# Nanobody substitutions against a Eucalyptus plastocyanin-like domain

The nanobody covers a patch of β-strands and neighbouring loops on a plastocyanin-like domain-containing protein from Eucalyptus grandis.

Target sequence: MGFAEPRWVRFSWDVEKMVDPKHVQFIVINGDRTAPTIRAQRGDIIVVQVRDGLGEDLVIVWQGVEKCKGADQPNPAGQVVTHYCLVAKQAGVFSYQAQSKLQRDAGLQGSIVVL

Starting nanobody (VHH): QVQLVEYGGGSVQAGGYLRLSCVASGSTFNILIMGWYRQAPGKERELVASIVRPTMTYYADSVKGRFTISRDNAKNTVYLQMNSLKPEDTAVYYCAAQLEDDEQGIYWGQGTQVTVSS

This is the structural model for those sequences.
């Protein structure tokens, strides 16, 4: 055990589309155009609850961070809420992004900082 | 509010097995995370296993392959099947839960003693 006692660190995201006055669609998370930075400590279990308010498929790819066992299973049919479970094993700066390029370009991408 | 009650603790010889259960009551529909922590005398409480809705799991390295966490949503109950028990598994085991709508804290049970003799 080379790190602090693991804890559950959670985030609840409401993902929605917005249109600015110049006709550009962009994505907000909890009302913010700037995607949140996930901050955790080495050893944390990170749980991200994502409510898909886009009206389209939404898959987030977590780069460089280990997923909990079973995290690749699809949500039950008819649910607009996806839970992601990650293990912050290594300190560093990692990223997350929408699998869809259009959603990434609309702002659904950000950082994971593990101290 | 959620109340957690652990069952199934006891004494066994090394190599034995036990199955712990934790029954949740109260506002249980919104439980997102349940898990088991343990604390041996004079040591810090450590996470043993977690289960996150729908069925994502995590195990501490010291128990991986020996312990299995599972959940029965109809009964609001989480289980810890503990196989191939070792004296170093001796501890008070605590059930813990975190609600979807209560990001501030973890609810704890009162604990159940597990004693593994050599």
């Amino acid at each position: 055990m080379g790190f602090a006692e693991p804890r559950w660190v959670r985030f609840s995201w409401d993902v929605e589309k917005m249109v600015d006055p110049k006709h550009v669609q962009f994505i907000v998370i909890n009302g913010d155009r700037t995607a949140p930075t996930i901050r955790a400590q080495r050893g944390d279990i990170i749980v991200v609850q994502v409510r898909d308010g886009l009206g389209e498929d939404l898959v987030i790819v977590w780069q460089g961070v280990e997923k909990c066992k079973g995290a690749d299973q699809p949500n039950p049919a008819g649910q607009v809420v996806t839970h992601y479970c990650l293990v912050a094993k290594q300190a560093g700066v990692f990223s997350y992004q929408a699998q869809s390029k259009l959603q990434r370009d609309a702002g659904l991408q950000g950082s994971i900082v593990v101290l | 509010q959620v109340q957690l009650v652990e069952y199934g603790g006891g004494s066994v010889q090394a190599g034995g097995y036990l199955r712990l259960s934790c029954v949740a009551s109260g506002s249980t529909f919104n439980i997102l995370i349940m898990g088991w922590y343990r604390q041996a005398p004079g040591k810090e409480r450590e996470l043993v296993a977690s289960i996150v809705r729908p069925t994502m799991t995590y195990y501490a390295d010291s128990v991986k392959g020996r312990f299995t966490i599972s959940r029965d949503n109809a009964k609001n109950t989480v289980y810890l099947q503990m196989n191939s028990l070792k004296p170093e598994d001796t501890a008070v085991y605590y059930c813990a839960a975190q609600l979807e709508d209560d990001e501030q804290g973890i609810y704890w049970g009162q604990g159940t003693q597990v004693t593994v003799s050599s």

All structures and binding effects here, however plausible, are computed rather than measured. Numbering is sequential along each chain, not an antibody scheme.

The target's strands present nonpolar W8, I45, V47, C85 and V87 alongside polar R10, Q49 and H83, with P6, K69 and A71 in the loops. Substitutions are always in the binder, and each variant is compared with the template, the best design so far.

## D102P

Q: Is predicted binding to the target worse or better with D102P?

A: Neither; it is about the same. Aspartate and proline at this CDR3 position both only graze target R10, so the negative charge seems to contribute little. The template stays.

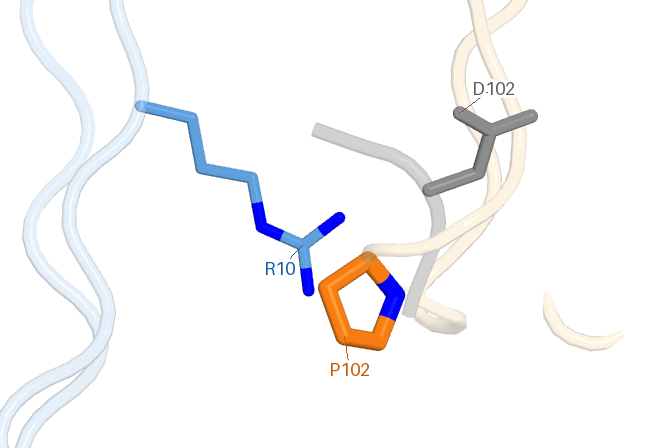
D102P beside target R10, with the old side chain gray, the new one orange and target residues blue. Throughout, dashed lines are the polar contacts of just the one model drawn; a bond that most other predictions lack is treated as absent in the text.

## Y58L/D101G

Q: Would Y58L/D101G leave the binder binding any differently from the template?

A: Yes, more weakly, by prediction. In CDR2, leucine rests on target I45 and V87 as tyrosine does, and CDR3 position 101 remains marginal to target R10. These contacts do not explain the decline, and the pair is dropped.

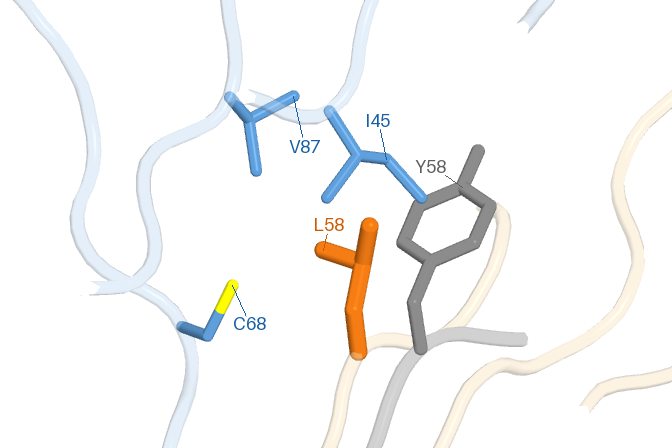
Y58L with target I45, C68 and V87.

## M34W/M56Y/Q98Y

Q: Where does M34W/M56Y/Q98Y stand relative to the template in predicted binding?

A: Far behind, with no reliable model of the complex. In the template, M34 (CDR1) skims target W8, M56 (CDR2) lies against target A71, H83 and C85, and Q98 (CDR3) against target W8 and R10. Three aromatic rings may crowd the interface, though none can be blamed individually.

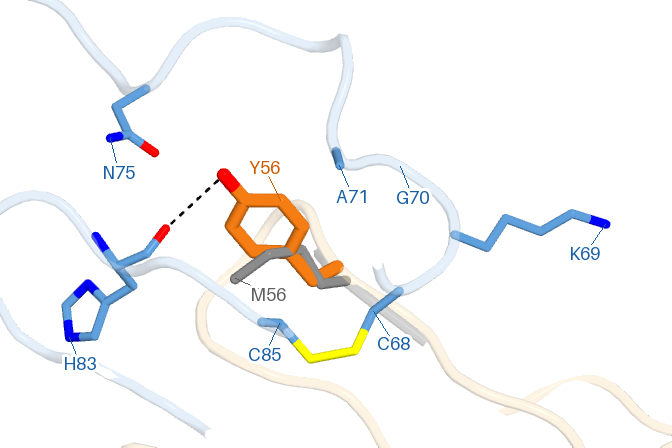
M56Y among target K69, A71, H83 and C85.

## L32N

Q: Assume L32N is introduced. Is binding predicted to drop?

A: Yes. Leucine in CDR1 packs against target R10 and H83, whereas asparagine only brushes R10. Binder Q98 gains a hydrogen bond to the backbone of target W8, but that apparently cannot replace the lost nonpolar packing. Leucine stays.

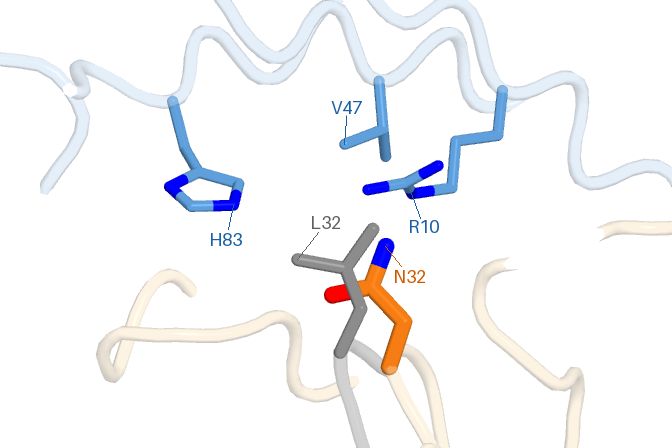
L32N with target R10, V47 and H83.

## L32A/L99Q

Q: Does L32A/L99Q leave the predicted affinity intact?

A: No, it drops. Alanine loses target H83 and scarcely reaches R10, while CDR3 position 99 loses its backbone hydrogen bond to that arginine. Binder R45 gains a salt bridge to target E5, apparently too little compensation. The result echoes L32N, although either substitution could contribute, and neither is kept.

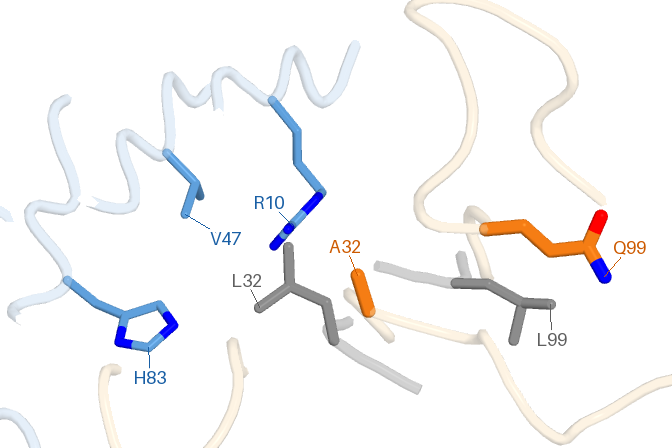
L32A/L99Q with target R10, V47 and H83.

## L32F/S50N

Q: Is predicted binding worse or better with L32F/S50N?

A: Neither. Phenylalanine retains target R10 and H83 and adds V47. In CDR2, asparagine preserves serine's hydrogen bond and packing with target W8 and adds I45. Binder R53 gains a salt bridge to target D72 and contact with H83, but binder I33 and M56 lose target V47 and H83, respectively. Gains and losses may cancel, and the template stands.

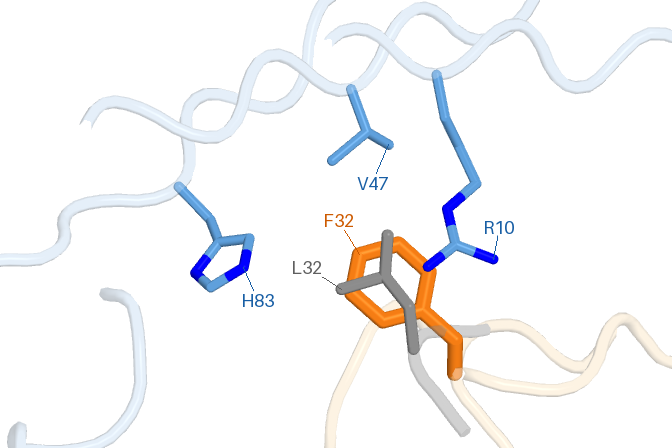
L32F with target R10, V47 and H83.

## I33L/T57V/Y58F

Q: Would I33L/T57V/Y58F change how the binder is expected to bind?

A: Yes, it binds more weakly in the prediction. Leucine in CDR1 keeps target W8 and V47 and adds R10. Valine in CDR2 keeps the backbone hydrogen bond to target K69 and also packs there, while phenylalanine still covers target I45 and V87. The contacts offer no explanation: having more of them need not mean a better fit. All three are discarded.

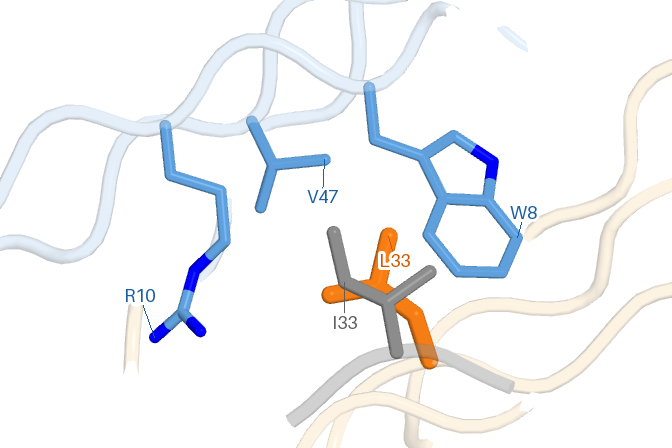
I33L with target W8, R10 and V47.

## I33Y/L99Y

Q: Where does I33Y/L99Y stand against the template in modelled binding?

A: Far behind, and its placement on the target is uncertain. The template's I33 fits against target W8 and V47, and L99 bonds to target R10 through its backbone. A tyrosine could overfill the first site or disturb the second; the pairing leaves that open.

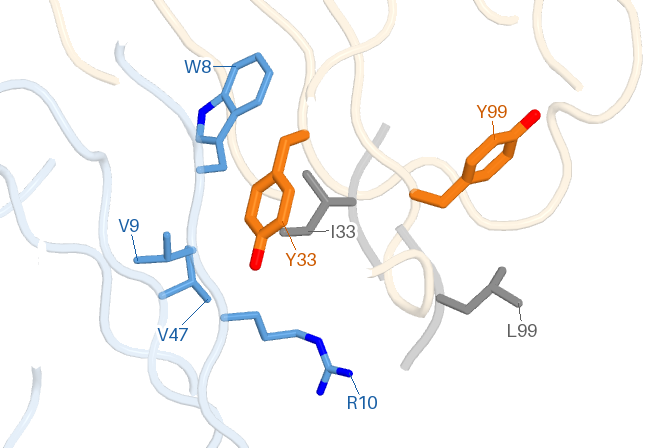
I33Y/L99Y near target W8, R10 and V47.

## M34I/G35H

Q: Suppose M34I/G35H is introduced. Is binding predicted to drop?

A: Yes, sharply, and no dependable pose emerges. Both original CDR1 residues make only glancing contact with target W8. Glycine has no side chain, so histidine may demand space that is unavailable, though the branched isoleucine could also matter. The template stays.

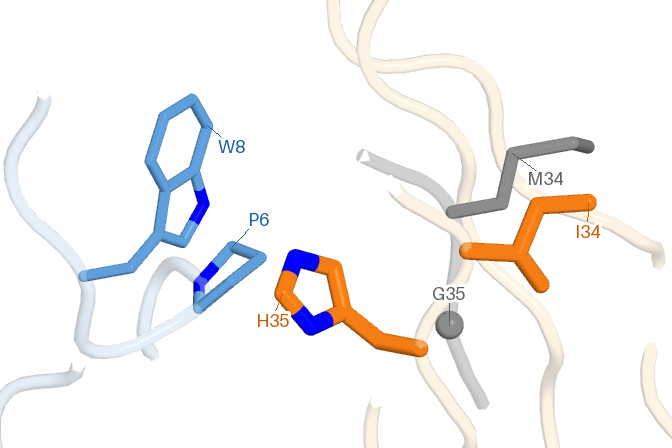
M34I/G35H near target P6 and W8.

## S50M/Y58D

Q: Does S50M/Y58D leave the predicted affinity intact?

A: Yes, essentially. Methionine gives up the hydrogen bond to target W8 but packs against W8 and I45, while aspartate keeps I45 and loses V87. Binder framework residues Y37 and L47 gain hydrogen bonds to the backbone of target W8 and P6, respectively, as binder L99 loses its bond to target R10. This looks like an even trade and is not adopted.

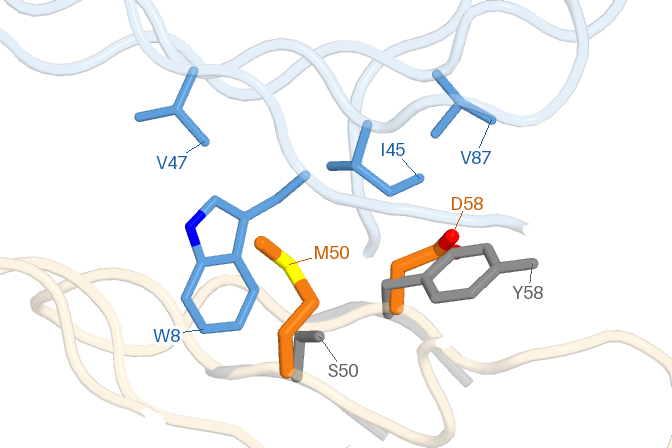
S50M/Y58D with target W8, I45, V47 and V87.

## S50Y/M56I/D102Y

Q: Is predicted binding worse or better with S50Y/M56I/D102Y?

A: Much worse, without a trustworthy pose. Tyrosine replaces the small serine bonded to target W8, branched isoleucine replaces the flexible methionine on target A71, H83 and C85, and another tyrosine enters near target R10. Position 50 accepts asparagine and methionine in other combinations, so a rigid ring may be too much, but this variant cannot isolate it.

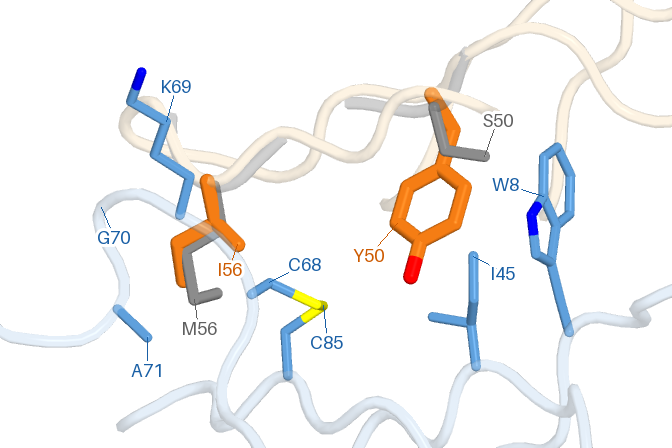
S50Y/M56I overlaid on the template's pose, near target W8, I45, K69, A71 and C85.

## M34S/L99K

Q: Would M34S/L99K leave the binder binding any differently?

A: Yes, more strongly, by prediction. Serine grazes target W8 as methionine does, and lysine retains leucine's backbone hydrogen bond to target R10. The contacts do not reveal the source of the gain, and neither substitution can take sole credit. This variant becomes the template.

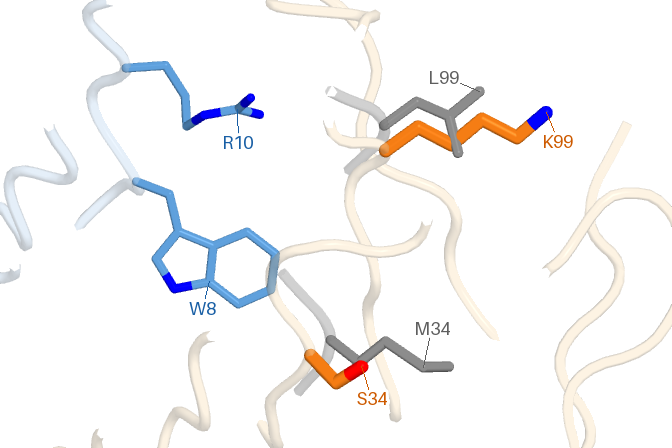
M34S/L99K with target W8 and R10.

## G35F

Q: Where does G35F stand relative to the template in predicted binding?

A: Far behind; the complex cannot be modelled with confidence. Here position 35 changes alone. Glycine hardly touches target W8, yet its small size probably leaves room for that ring or for the binder's own packing. A residue with little contact can still be essential to the fit, and glycine stays.

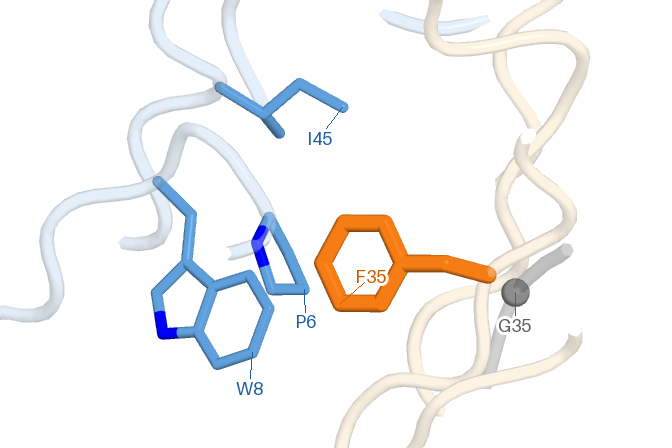
G35F near target P6, W8 and I45.

## I33F/S34F

Q: Assume I33F/S34F is introduced. Is binding predicted to drop?

A: Yes, steeply, leaving no credible pose. Adjacent rings replace the isoleucine on target W8 and V47 and the serine at the edge of W8. As with I33Y/L99Y, crowding is plausible, but neither variant tests position 33 alone. The template is unchanged.

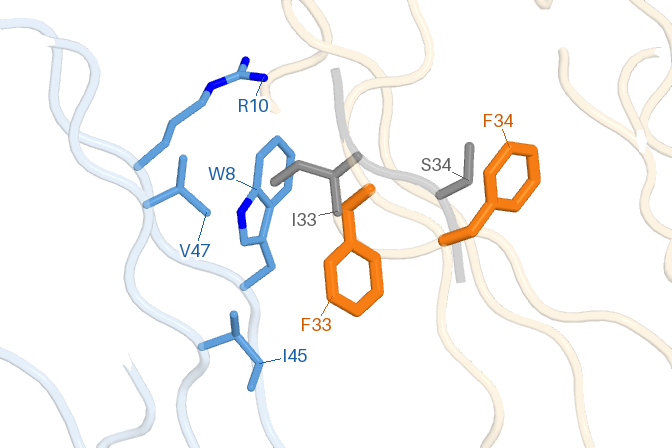
I33F/S34F near target W8, R10, I45 and V47.

## Y58H

Q: Does Y58H leave the predicted affinity where it is?

A: No, it rises. Histidine packs against target I45 and V87, just as tyrosine does. A smaller, polar ring may suit this spot, which would fit the poorer variants carrying leucine or phenylalanine and the neutral one carrying aspartate. Those include other substitutions, however, and the contacts do not establish a cause. H58 joins the template.

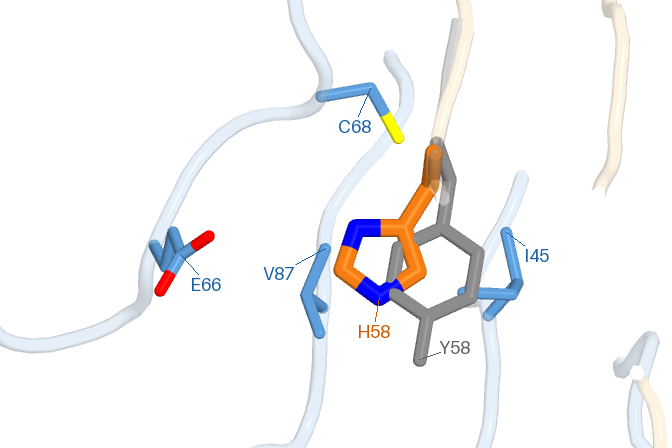
Y58H with target I45, E66, C68 and V87.

## S34L/G35L

Q: Is predicted binding worse or better with S34L/G35L?

A: Far worse, with no convincing bound arrangement. Two small residues bordering target W8 become bulky ones. Every variant that enlarges position 35 shares this outcome, suggesting a lack of space, although L34 may contribute. Both are rejected.

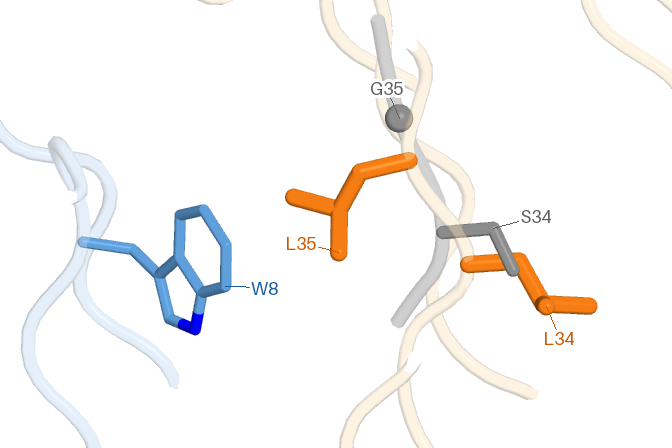
S34L/G35L near target W8.

## R53F/T57S

Q: Would R53F/T57S alter the expected strength of binding?

A: Essentially no. In CDR2, phenylalanine packs against target H83, which arginine only brushes, and serine keeps the backbone bond to target K69. Meanwhile, binder L32 exchanges target H83 for V47 and Q49, and binder E103 loses its packing on target R10 and its bond to the S12 backbone. The new packing seems to be offset, and the template remains.

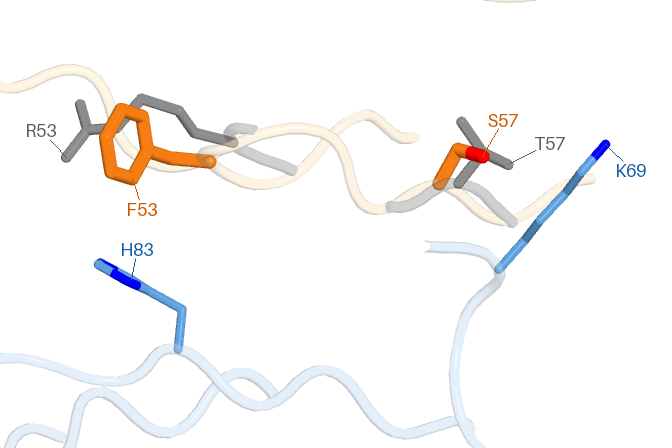
R53F/T57S with target K69 and H83.

## R53G/E103T

Q: Where does R53G/E103T stand against the template in computed binding?

A: Ahead. Glycine gives up arginine's faint contact with target H83. In CDR3, threonine still packs against target R10 but loses glutamate's hydrogen bonds to target S12. Binder I106 leaves target W8, while binder E100 gains a hydrogen bond to H83. Removing arginine may open access to that histidine, though the two substitutions are not separated. Both enter the template.

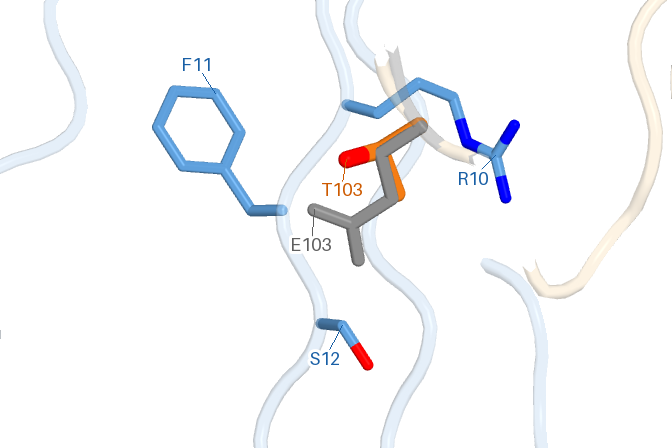
E103T with target R10, F11 and S12.

## P54N/D102P/I106T

Q: Suppose P54N/D102P/I106T is introduced. Is binding predicted to drop?

A: No, it is predicted to rise. CDR2 position 54 has no stable target contact before or after, and threonine in CDR3 loses isoleucine's contact with target P6. P102 now packs against target R10, taking over from binder Q98 and T103. Proline may steady the loop, but D102P alone is neutral in the starting design, so the gain could depend on its companions or the altered template. All three are kept.

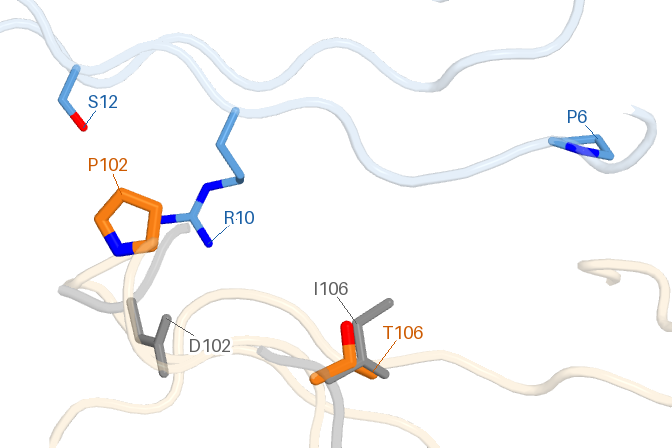
D102P/I106T with target P6, R10 and S12.

## What this target wants from a binder

The best design carries M34S/R53G/P54N/Y58H/L99K/D102P/E103T/I106T. It has a confidently modelled interface and is predicted to bind far better than the start.

Final sequence: QVQLVEYGGGSVQAGGYLRLSCVASGSTFNILISGWYRQAPGKERELVASIVGNTMTHYADSVKGRFTISRDNAKNTVYLQMNSLKPEDTAVYYCAAQKEDPTQGTYWGQGTQVTVSS

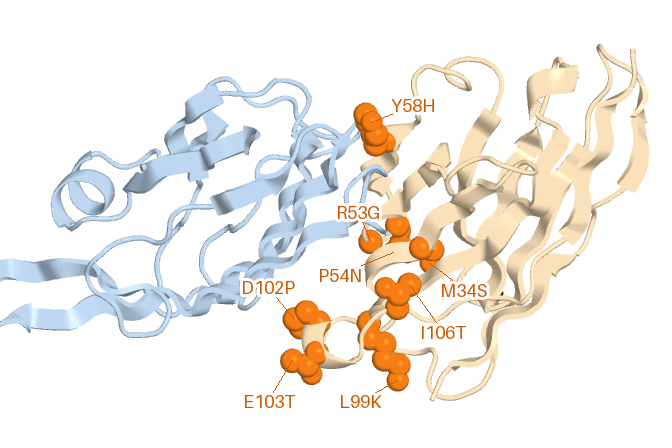
The final complex, with the target pale blue, the binder pale orange and side chains that differ from the start as orange spheres.

The predictions favor a close fit around target W8, supplied by binder I33, Y37, L47, S50, A96 and Q98, with S50 also providing a hydrogen bond. Nearby, they favor glycine at binder position 35 and a modest side chain at 34, with serine in the best design.

Across the strands, they favor nonpolar coverage: binder L32 on target H83, I33 and V52 on target V47, and M56 on target A71, H83 and C85. Histidine is preferred to tyrosine at binder position 58, against target I45 and V87.

Hydrogen bonds complete the modelled interface. Binder T57 pairs backbone to backbone with target K69. Target R10 bonds to binder Q98 and the backbones of K99 and E100, with P102 packed alongside, and E100 also bonds to target H83. Binder K64 sits near target K89, a like-charge pairing that remains untested.

The predictions disfavor shrinking binder L32 to a short or polar side chain and, most clearly, adding bulk at position 35. Aromatic rings at 33, 34, 50 and 56 also warrant caution, although each appears only in combination with other substitutions.